# Reading the interface between a minibinder and a phage-related protein

The target is a phage-related protein from Actinomycetes: MGDAWTVIVSPEVADWYRGLKPADRRLVDKMLDMLRALGNQLRMPHSKSLGDGLFELRFSIQQATIAQRITYTFQPQQRIITLTTFRKTKNNERQEVTRARQAKADYEKEIES

The starting design is a minibinder of 92 residues: QKLKASKPAKLLVQNLLFQYLRGGRTAELIIQLREAVKSLKIPEKSKKEINALVDKAEALGKRPPGNERLNDKDMKKGDEVYDQVSEILKKN

A model of the two together, with the target as the first chain:
């Protein structure tokens, strides 16, 4: 559709997705489709800005027992680039945000050439 | 002499295939996927192998528009197709 965003799924996110049971894949599909439809209009509780153009998609899997995150950034032409995915725990946010910022920087460097 | 496809070019092929198999099974997407494979800087033998796998993905995706999601059996076949394409790209 002319209004829909293009969601580019990174190898990390794709590999993680393919390890999920079918029920969890369906839930992730719903979240990715919501992101595709709403793009930069997606807000809390489903999306949170992490600053500097980095965002996280927020949802739970395994019957709501795992709080999962997919980090992403925006690019021209209504593109959304997913970067990393992680299980949210008490103390891992800083490390995971840092890893996602590096993935964003790496992606941006690769497309500049 | 070995050709080397860029990482962004490989990512595009992987993403288009992933999206096609996940539920974005349109004629435009399969055309984009085949064009992306055509543009890879990899040996023609490898392109032929990937295109055969894309043919399998296309066959899985010829469902009526109202069925966006592959059933569990076809999902497994799609995972195998994705894995095999990814392995070919990894080698090139």
């Amino acid at each position: 559709m002319g209004d829909a965003w293009t969601v580019i799924v990174s190898p990390e996110v794709a590999d993680w997705y393919r390890g999920l049971k079918p029920a969890d894949r369906r839930l992730v599909d719903k979240m990715l489709d919501m992101l595709r439809a709403l793009g930069n209009q997606l807000r809390m509780p489903h999306s949170k800005s992490l600053g500097d153009g980095l965002f996280e998609l927020r949802f739970s899997i395994q019957q709501a027992t795992i709080a999962q995150r997919i980090t992403y950034t925006f690019q021209p032409q209504q593109r959304i680039i997913t970067l990393t995915t992680f299980r949210k725990t008490k103390n891992n946010e800083r490390q995971e945000v840092t890893r996602a910022r590096q993935a964003k920087a790496d992606y941006e460097k690769e497309i500049e050439s | 002499q070995k050709l080397k496809a860029s990482k962004p070019a490989k990512l595009l092929v992987q993403n288009l295939l992933f999206q096609y198999l996940r539920g974005g099974r349109t004629a435009e997407l399969i055309i984009q996927l085949r064009e992306a494979v055509k543009s890879l800087k990899i040996p023609e033998k490898s392109k032929k192998e990937i295109n055969a796998l894309v043919d399998k993905a296309e066959a899985l995706g010829k469902r009526p528009p109202g069925n966006e999601r592959l059933n569990d059996k076809d999902m497994k076949k799609g995972d195998e197709v994705y894995d095999q394409v990814s392995e070919i790209l990894k080698k090139n």

The site combines a strand and a helical face. Target V7, I8 and V9 offer backbone groups for hydrogen bonds, beside a largely nonpolar patch at A14 and Y17. The target's helices also carry positive R18, R25 and R26 and negative D29, D33 and E110. The binder meets this surface with helix 1, helix 4 and several loop residues.

All structures and outcomes here are computed predictions, and none is a laboratory measurement. Each mutant is made from and compared with the reference, the best design so far, which at first is the starting design. Substitutions always refer to the binder.

## Helix 4 and the target's helical face

What happens with Y82→L, in helix 4? Predicted binding is greatly reduced. The tyrosine lies against target R18, and with leucine the binder has no reliable placement. A flat ring probably supports the arginine better than a short, branched chain can.

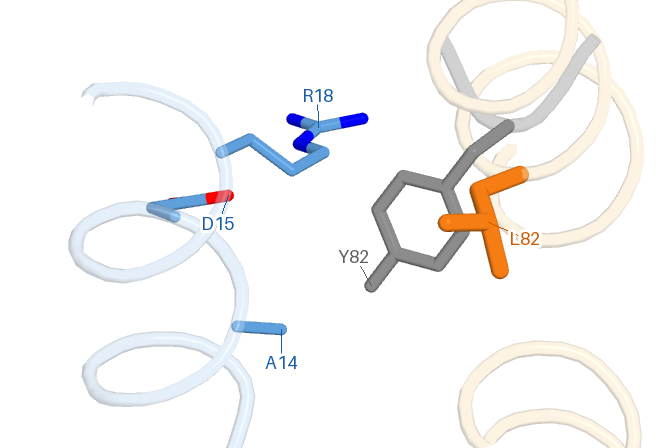
Y82→L, with the old side chain in gray, the new one in orange and target A14, D15 and R18 in blue. Each close-up shows one of several predicted models, with close polar atoms joined by dashes; only those that persist from model to model count as bonds in the text.

How does the flexible side chain of Y82→M fare? Predicted binding is reduced, though less severely. The ring beside target R18 is again missing, and the pose is uncertain. Methionine may adapt to that surface somewhat better than leucine.

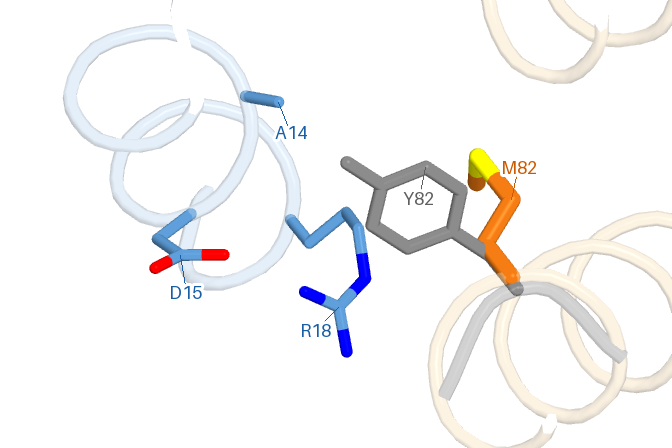
Y82→M, laid onto the reference pose, near target A14, D15 and R18.

What about F18→S/R22→L/M75→Q/Y82→F, spanning helix 1, the following loop and helix 4? Predicted binding is sharply reduced, and no dependable complex emerges. In the reference, binder F18 covers target V9, A14 and Y17, binder R22 pairs with target D29 and D33, and binder M75 rests on target R25. Keeping a ring at position 82 is not enough here, although no single substitution can be blamed.

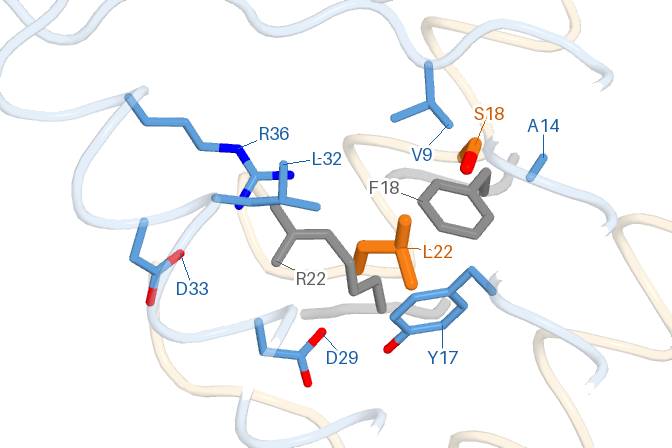
R22→L and F18→S among target V9, A14, Y17, D29 and D33.

## Helix 1, the target strand and their surroundings

What does the larger side chain of N15→Y do in helix 1? It leaves predicted binding much reduced. The asparagine touches target I8 and hydrogen-bonds to the backbone of target V9. The mutant cannot be placed with confidence, perhaps because tyrosine is too bulky so close to the strand.

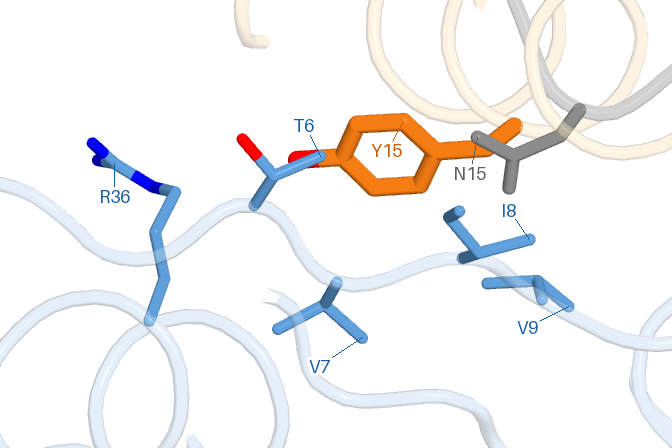
N15→Y beside target V7, I8 and V9.

Does removing a hydroxyl from helix 4, with S86→A, make a difference? Predicted binding is essentially unchanged. Neither residue keeps a steady contact with the target, and the loss of packing between binder R69 and target R26 has no evident cost. The reference keeps its serine.

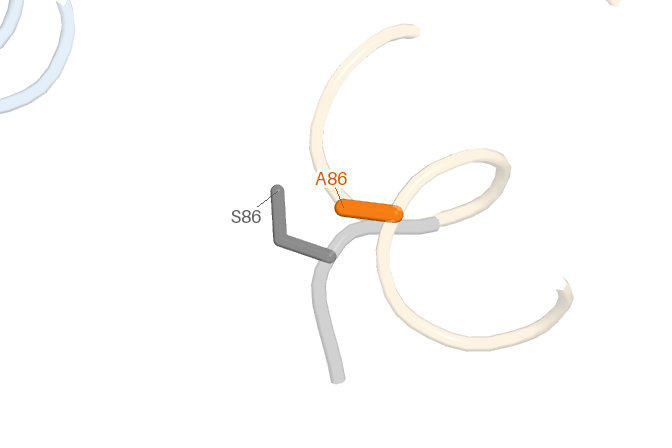
S86→A, with no target residue near enough to be drawn.

Suppose helix 1 and its flanking loops change together, as K7→R/N15→M/Q19→M/R22→E? Predicted binding is greatly reduced, with no trustworthy pose. Position 7 keeps the charge that pairs with target E110, but the methionines remove the amides that bond to the backbone of target V9 and V7. Glutamate also puts a negative charge where target D29 and D33 would probably repel it. Any of these changes may contribute.

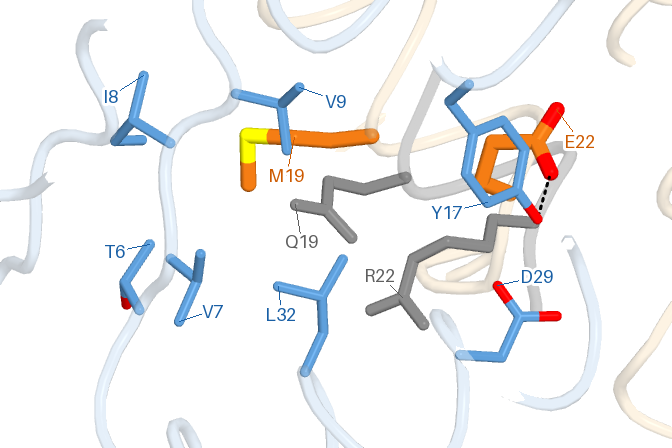
R22→E and Q19→M with target V7, I8, V9, Y17, D29 and L32.

What if position 15 shrinks, with N15→S? Predicted binding is about the same. Serine still touches target I8, and it hydrogen-bonds to the backbone of target V7 as well as V9. A small hydroxyl can apparently stand in for the amide, but the extra bond brings no clear gain, so the reference keeps N15.

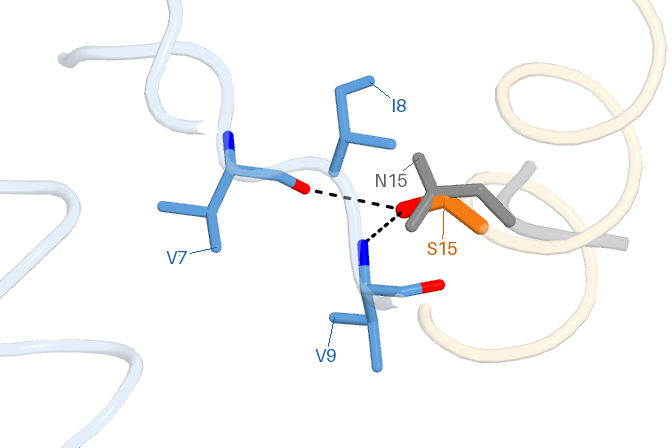
N15→S next to target V7, I8 and V9.

Where does N15→V/Q19→L/R69→Q/Y82→M lead? Predicted binding is heavily reduced, and the binder's position becomes uncertain. Valine and leucine side chains cannot hydrogen-bond to the target strand, glutamine cannot keep the salt bridge from binder loop residue R69 to target D29, and the ring beside target R18 is gone. Y82→M is unfavorable alone, and the others presumably add to that loss.

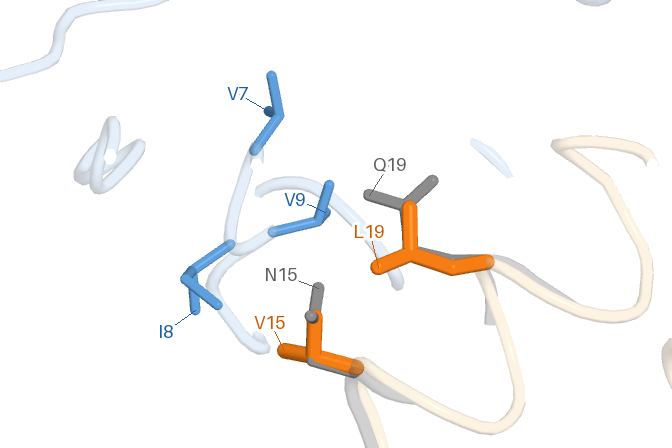
N15→V and Q19→L, laid onto the reference pose, along target V7, I8 and V9.

## Binder position 22 and its neighbours

Can a neutral polar residue serve in the loop, as in R22→N? Predicted binding is greatly reduced. The arginine lies along target Y17, D29 and L32 and forms salt bridges with target D29 and D33. Asparagine yields no convincing complex, plausibly because it lacks both the reach and the charge.

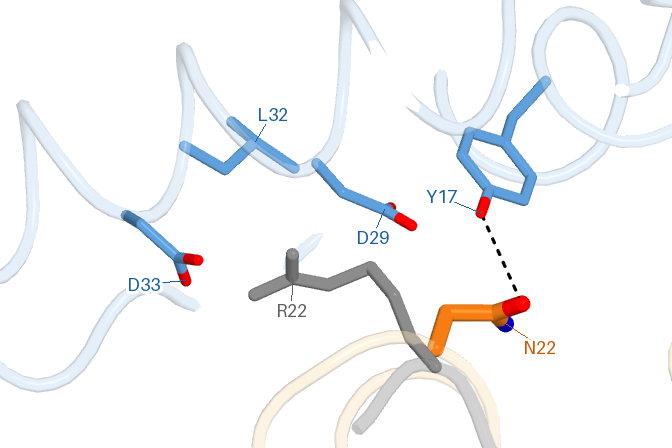
R22→N facing target Y17, D29, L32 and D33.

What follows from N15→K/R22→I/Y82→E/D83→T? The result is a large reduction in predicted binding, without a settled pose. A long lysine replaces the amide at the strand, and the salt bridges from binder R22 to target D29 and D33 become impossible. Target R18 loses both its neighbouring ring and its salt bridge with binder D83. These effects cannot be separated.

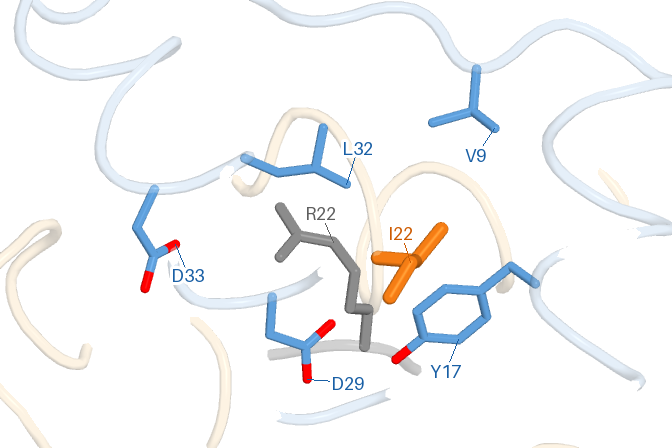
R22→I with target V9, Y17, D29, L32 and D33.

And if the aromatic rings are redistributed, through K7→Y/F18→V/R22→Y/Y82→D? Predicted binding is again strongly reduced, and no reliable arrangement appears. Tyrosines replace the positive partners of target E110, D29 and D33, while the rings against target Y17 and R18 disappear. The new rings seem unable to make up for what is removed.

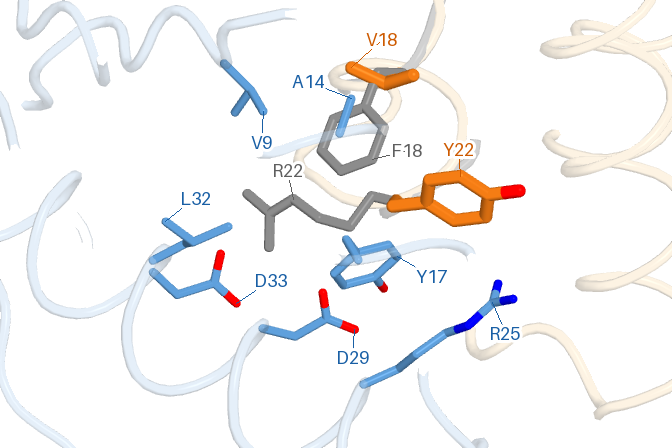
R22→Y and F18→V, laid onto the reference pose, near target V9, A14, Y17, D29 and D33.

## The end of helix 1 and the adjoining loop

What does Q19→L do by itself? Predicted binding is greatly reduced. The glutamine, in helix 1, hydrogen-bonds to the backbone of target V7. Leucine is of similar size but has no polar group, which may be why the mutant finds no secure placement.

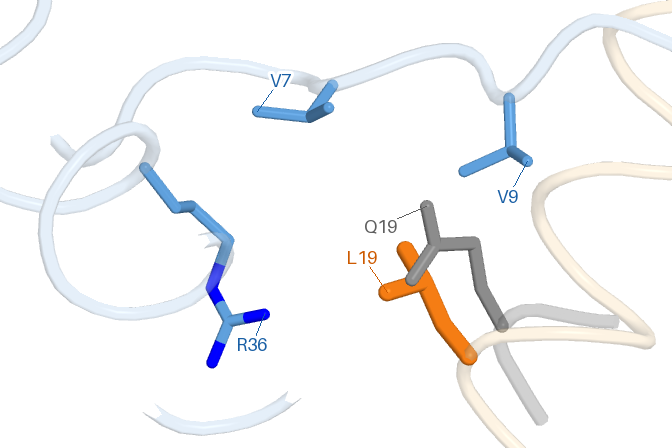
Q19→L near target V7, V9 and R36.

Is the answer different for the shorter Q19→V? Predicted binding is sharply reduced here too, and the pose is unresolved. Valine likewise cannot supply the bond to target V7. Two nonpolar shapes giving the same result suggest that this hydrogen bond matters.

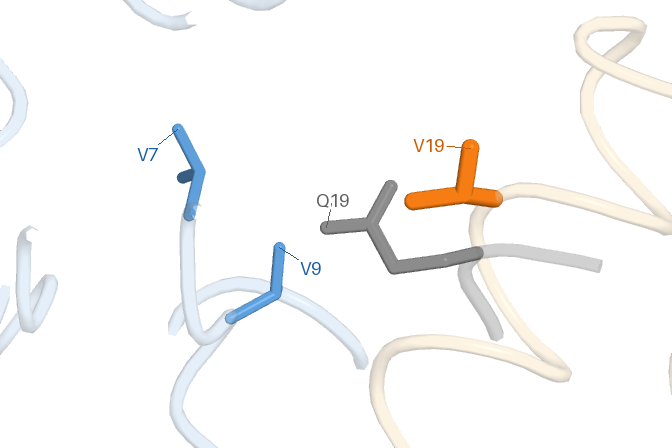
Q19→V beside target V7 and V9.

One helical turn back, how does N15→I fare? Predicted binding is much reduced, with no well-defined complex. Isoleucine could in principle pack against target I8, but it cannot replace the hydrogen bond to target V9. Taken with serine and tyrosine, it suggests that position 15 needs to be both compact and polar.

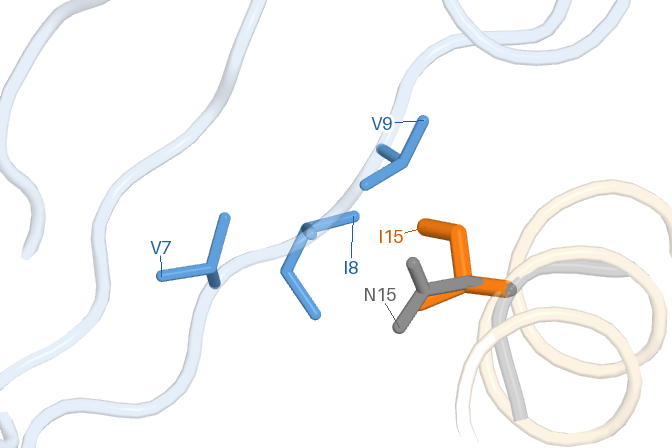
N15→I, laid onto the reference pose, against target V7, I8 and V9.

What about a long, uncharged side chain, with R22→M? The reduction in predicted binding is large, and the placement is doubtful. Methionine might imitate arginine's packing against target Y17 and L32, but not its salt bridges. Since asparagine also fares badly, the positive charge is probably important.

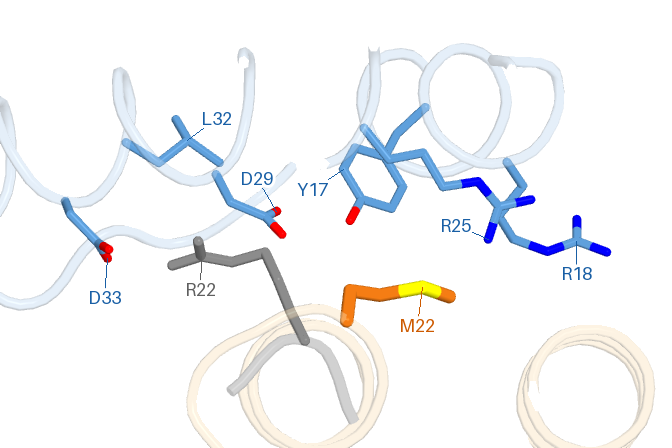
R22→M among target Y17, D29, L32 and D33.

## The two binder helices and the loops

What does a charge reversal in helix 4, D83→K, bring? Predicted binding is greatly improved, and this mutant becomes the reference. The aspartate forms a salt bridge with target R18, whereas lysine only grazes that residue. Meanwhile binder D79 gains packing against target R18, and binder M75 against target P22. Helix 4 may settle more favorably, but the contacts do not fully explain so large a gain.

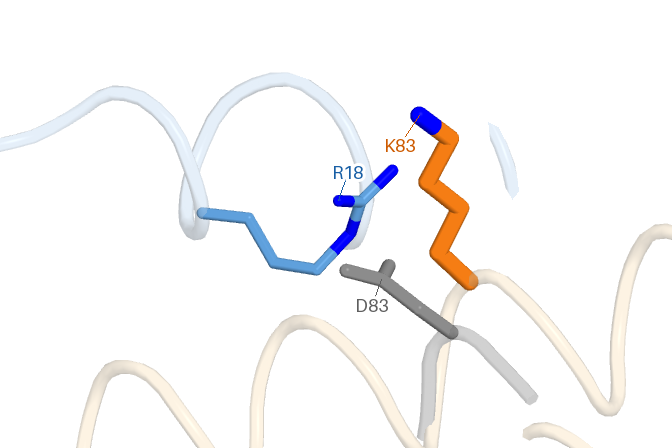
D83→K beside target R18.

With K83 in place, how does the larger ring of F18→W do in helix 1? Predicted binding is strongly reduced. Phenylalanine fits against target V9, A14 and Y17, while tryptophan gives no credible pose. The likely reason is limited room in that patch, and F18 stays.

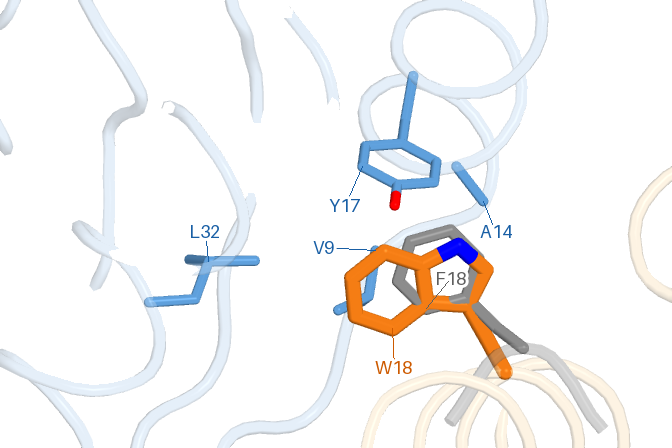
F18→W among target V9, A14, Y17 and L32.

What happens with K7→V, in the loop before helix 1? Predicted binding is improved, and the substitution joins K83 in the reference. The lysine's salt bridge with target E110 gives way to valine packing against target R79, and binder P8 gains contact with target Y107. Close packing may be worth more here than a flexible ion pair that competes with water.

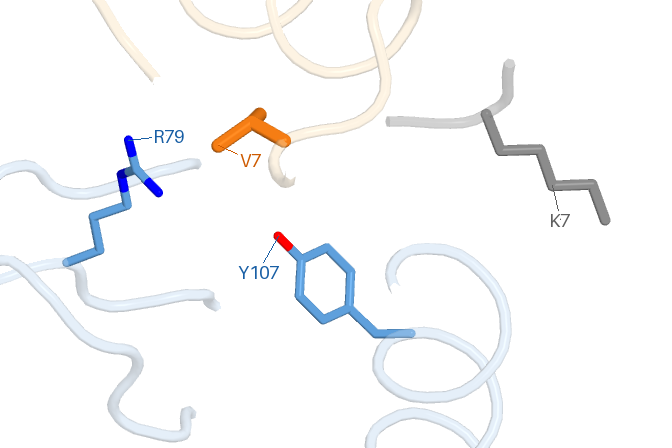
K7→V with target R79 and Y107, the old binder laid onto the new pose.

How does N15→S/Q19→H/G23→P/R69→P fare, with two changes in helix 1 and two in loops? Predicted binding is improved, and all four are carried forward. Serine and histidine preserve the hydrogen bonds to the backbone of target V9 and V7, respectively. Binder P23 touches target D29, where glycine makes no steady contact, and binder P69 stays against target R26 but gives up the salt bridge to D29.

Elsewhere, binder F18 reaches target L32, and binder Q14 takes over from L11 in touching target P11. The prolines may stiffen their loops, but no substitution can claim the gain, and N15→S alone makes little difference in the starting design.

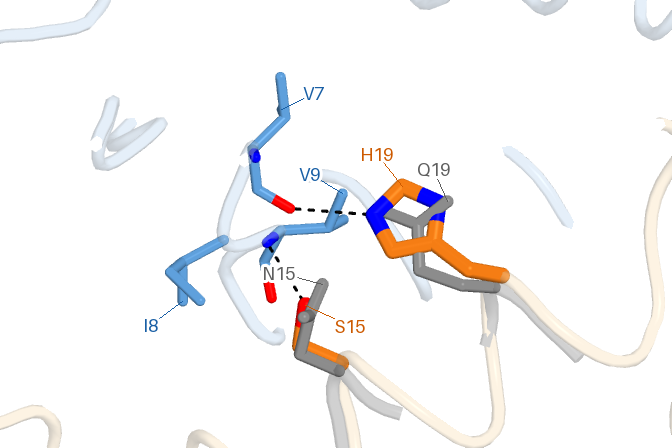
N15→S and Q19→H along target V7, I8 and V9.

## The whole interface

The best design carries K7→V/N15→S/Q19→H/G23→P/R69→P/D83→K, and its predicted binding is greatly improved over the start, with a confidently modelled interface.

Its sequence is: QKLKASVPAKLLVQSLLFHYLRPGRTAELIIQLREAVKSLKIPEKSKKEINALVDKAEALGKRPPGNEPLNDKDMKKGDEVYKQVSEILKKN

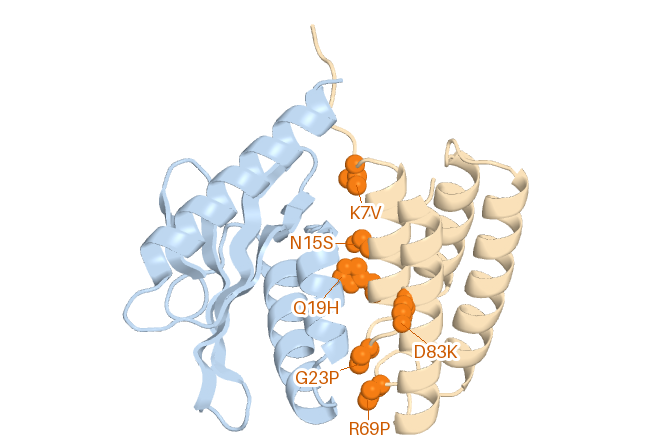
The final complex, with the target in pale blue, the binder in pale orange and the side chains that differ from the start as orange spheres.

What, then, does this target want from a binder? Along the strand, the predictions favor side chains that hydrogen-bond to the target backbone: a compact asparagine or serine at binder position 15, and glutamine or histidine at 19. On the helical face, they favor phenylalanine at binder position 18 for the nonpolar patch, arginine at 22 for target D29 and D33, and tyrosine at 82 against target R18.

Around these anchors, the predictions favor valine at binder position 7 and lysine over aspartate at 83, so a modelled salt bridge is not always worth keeping. Prolines at 23 and 69 are accommodated, at least in the combination tried. They argue against nonpolar side chains at binder positions 15 and 19, a bulky ring at 15, tryptophan at 18, an aliphatic replacement at 82 and loss of the positive charge at 22.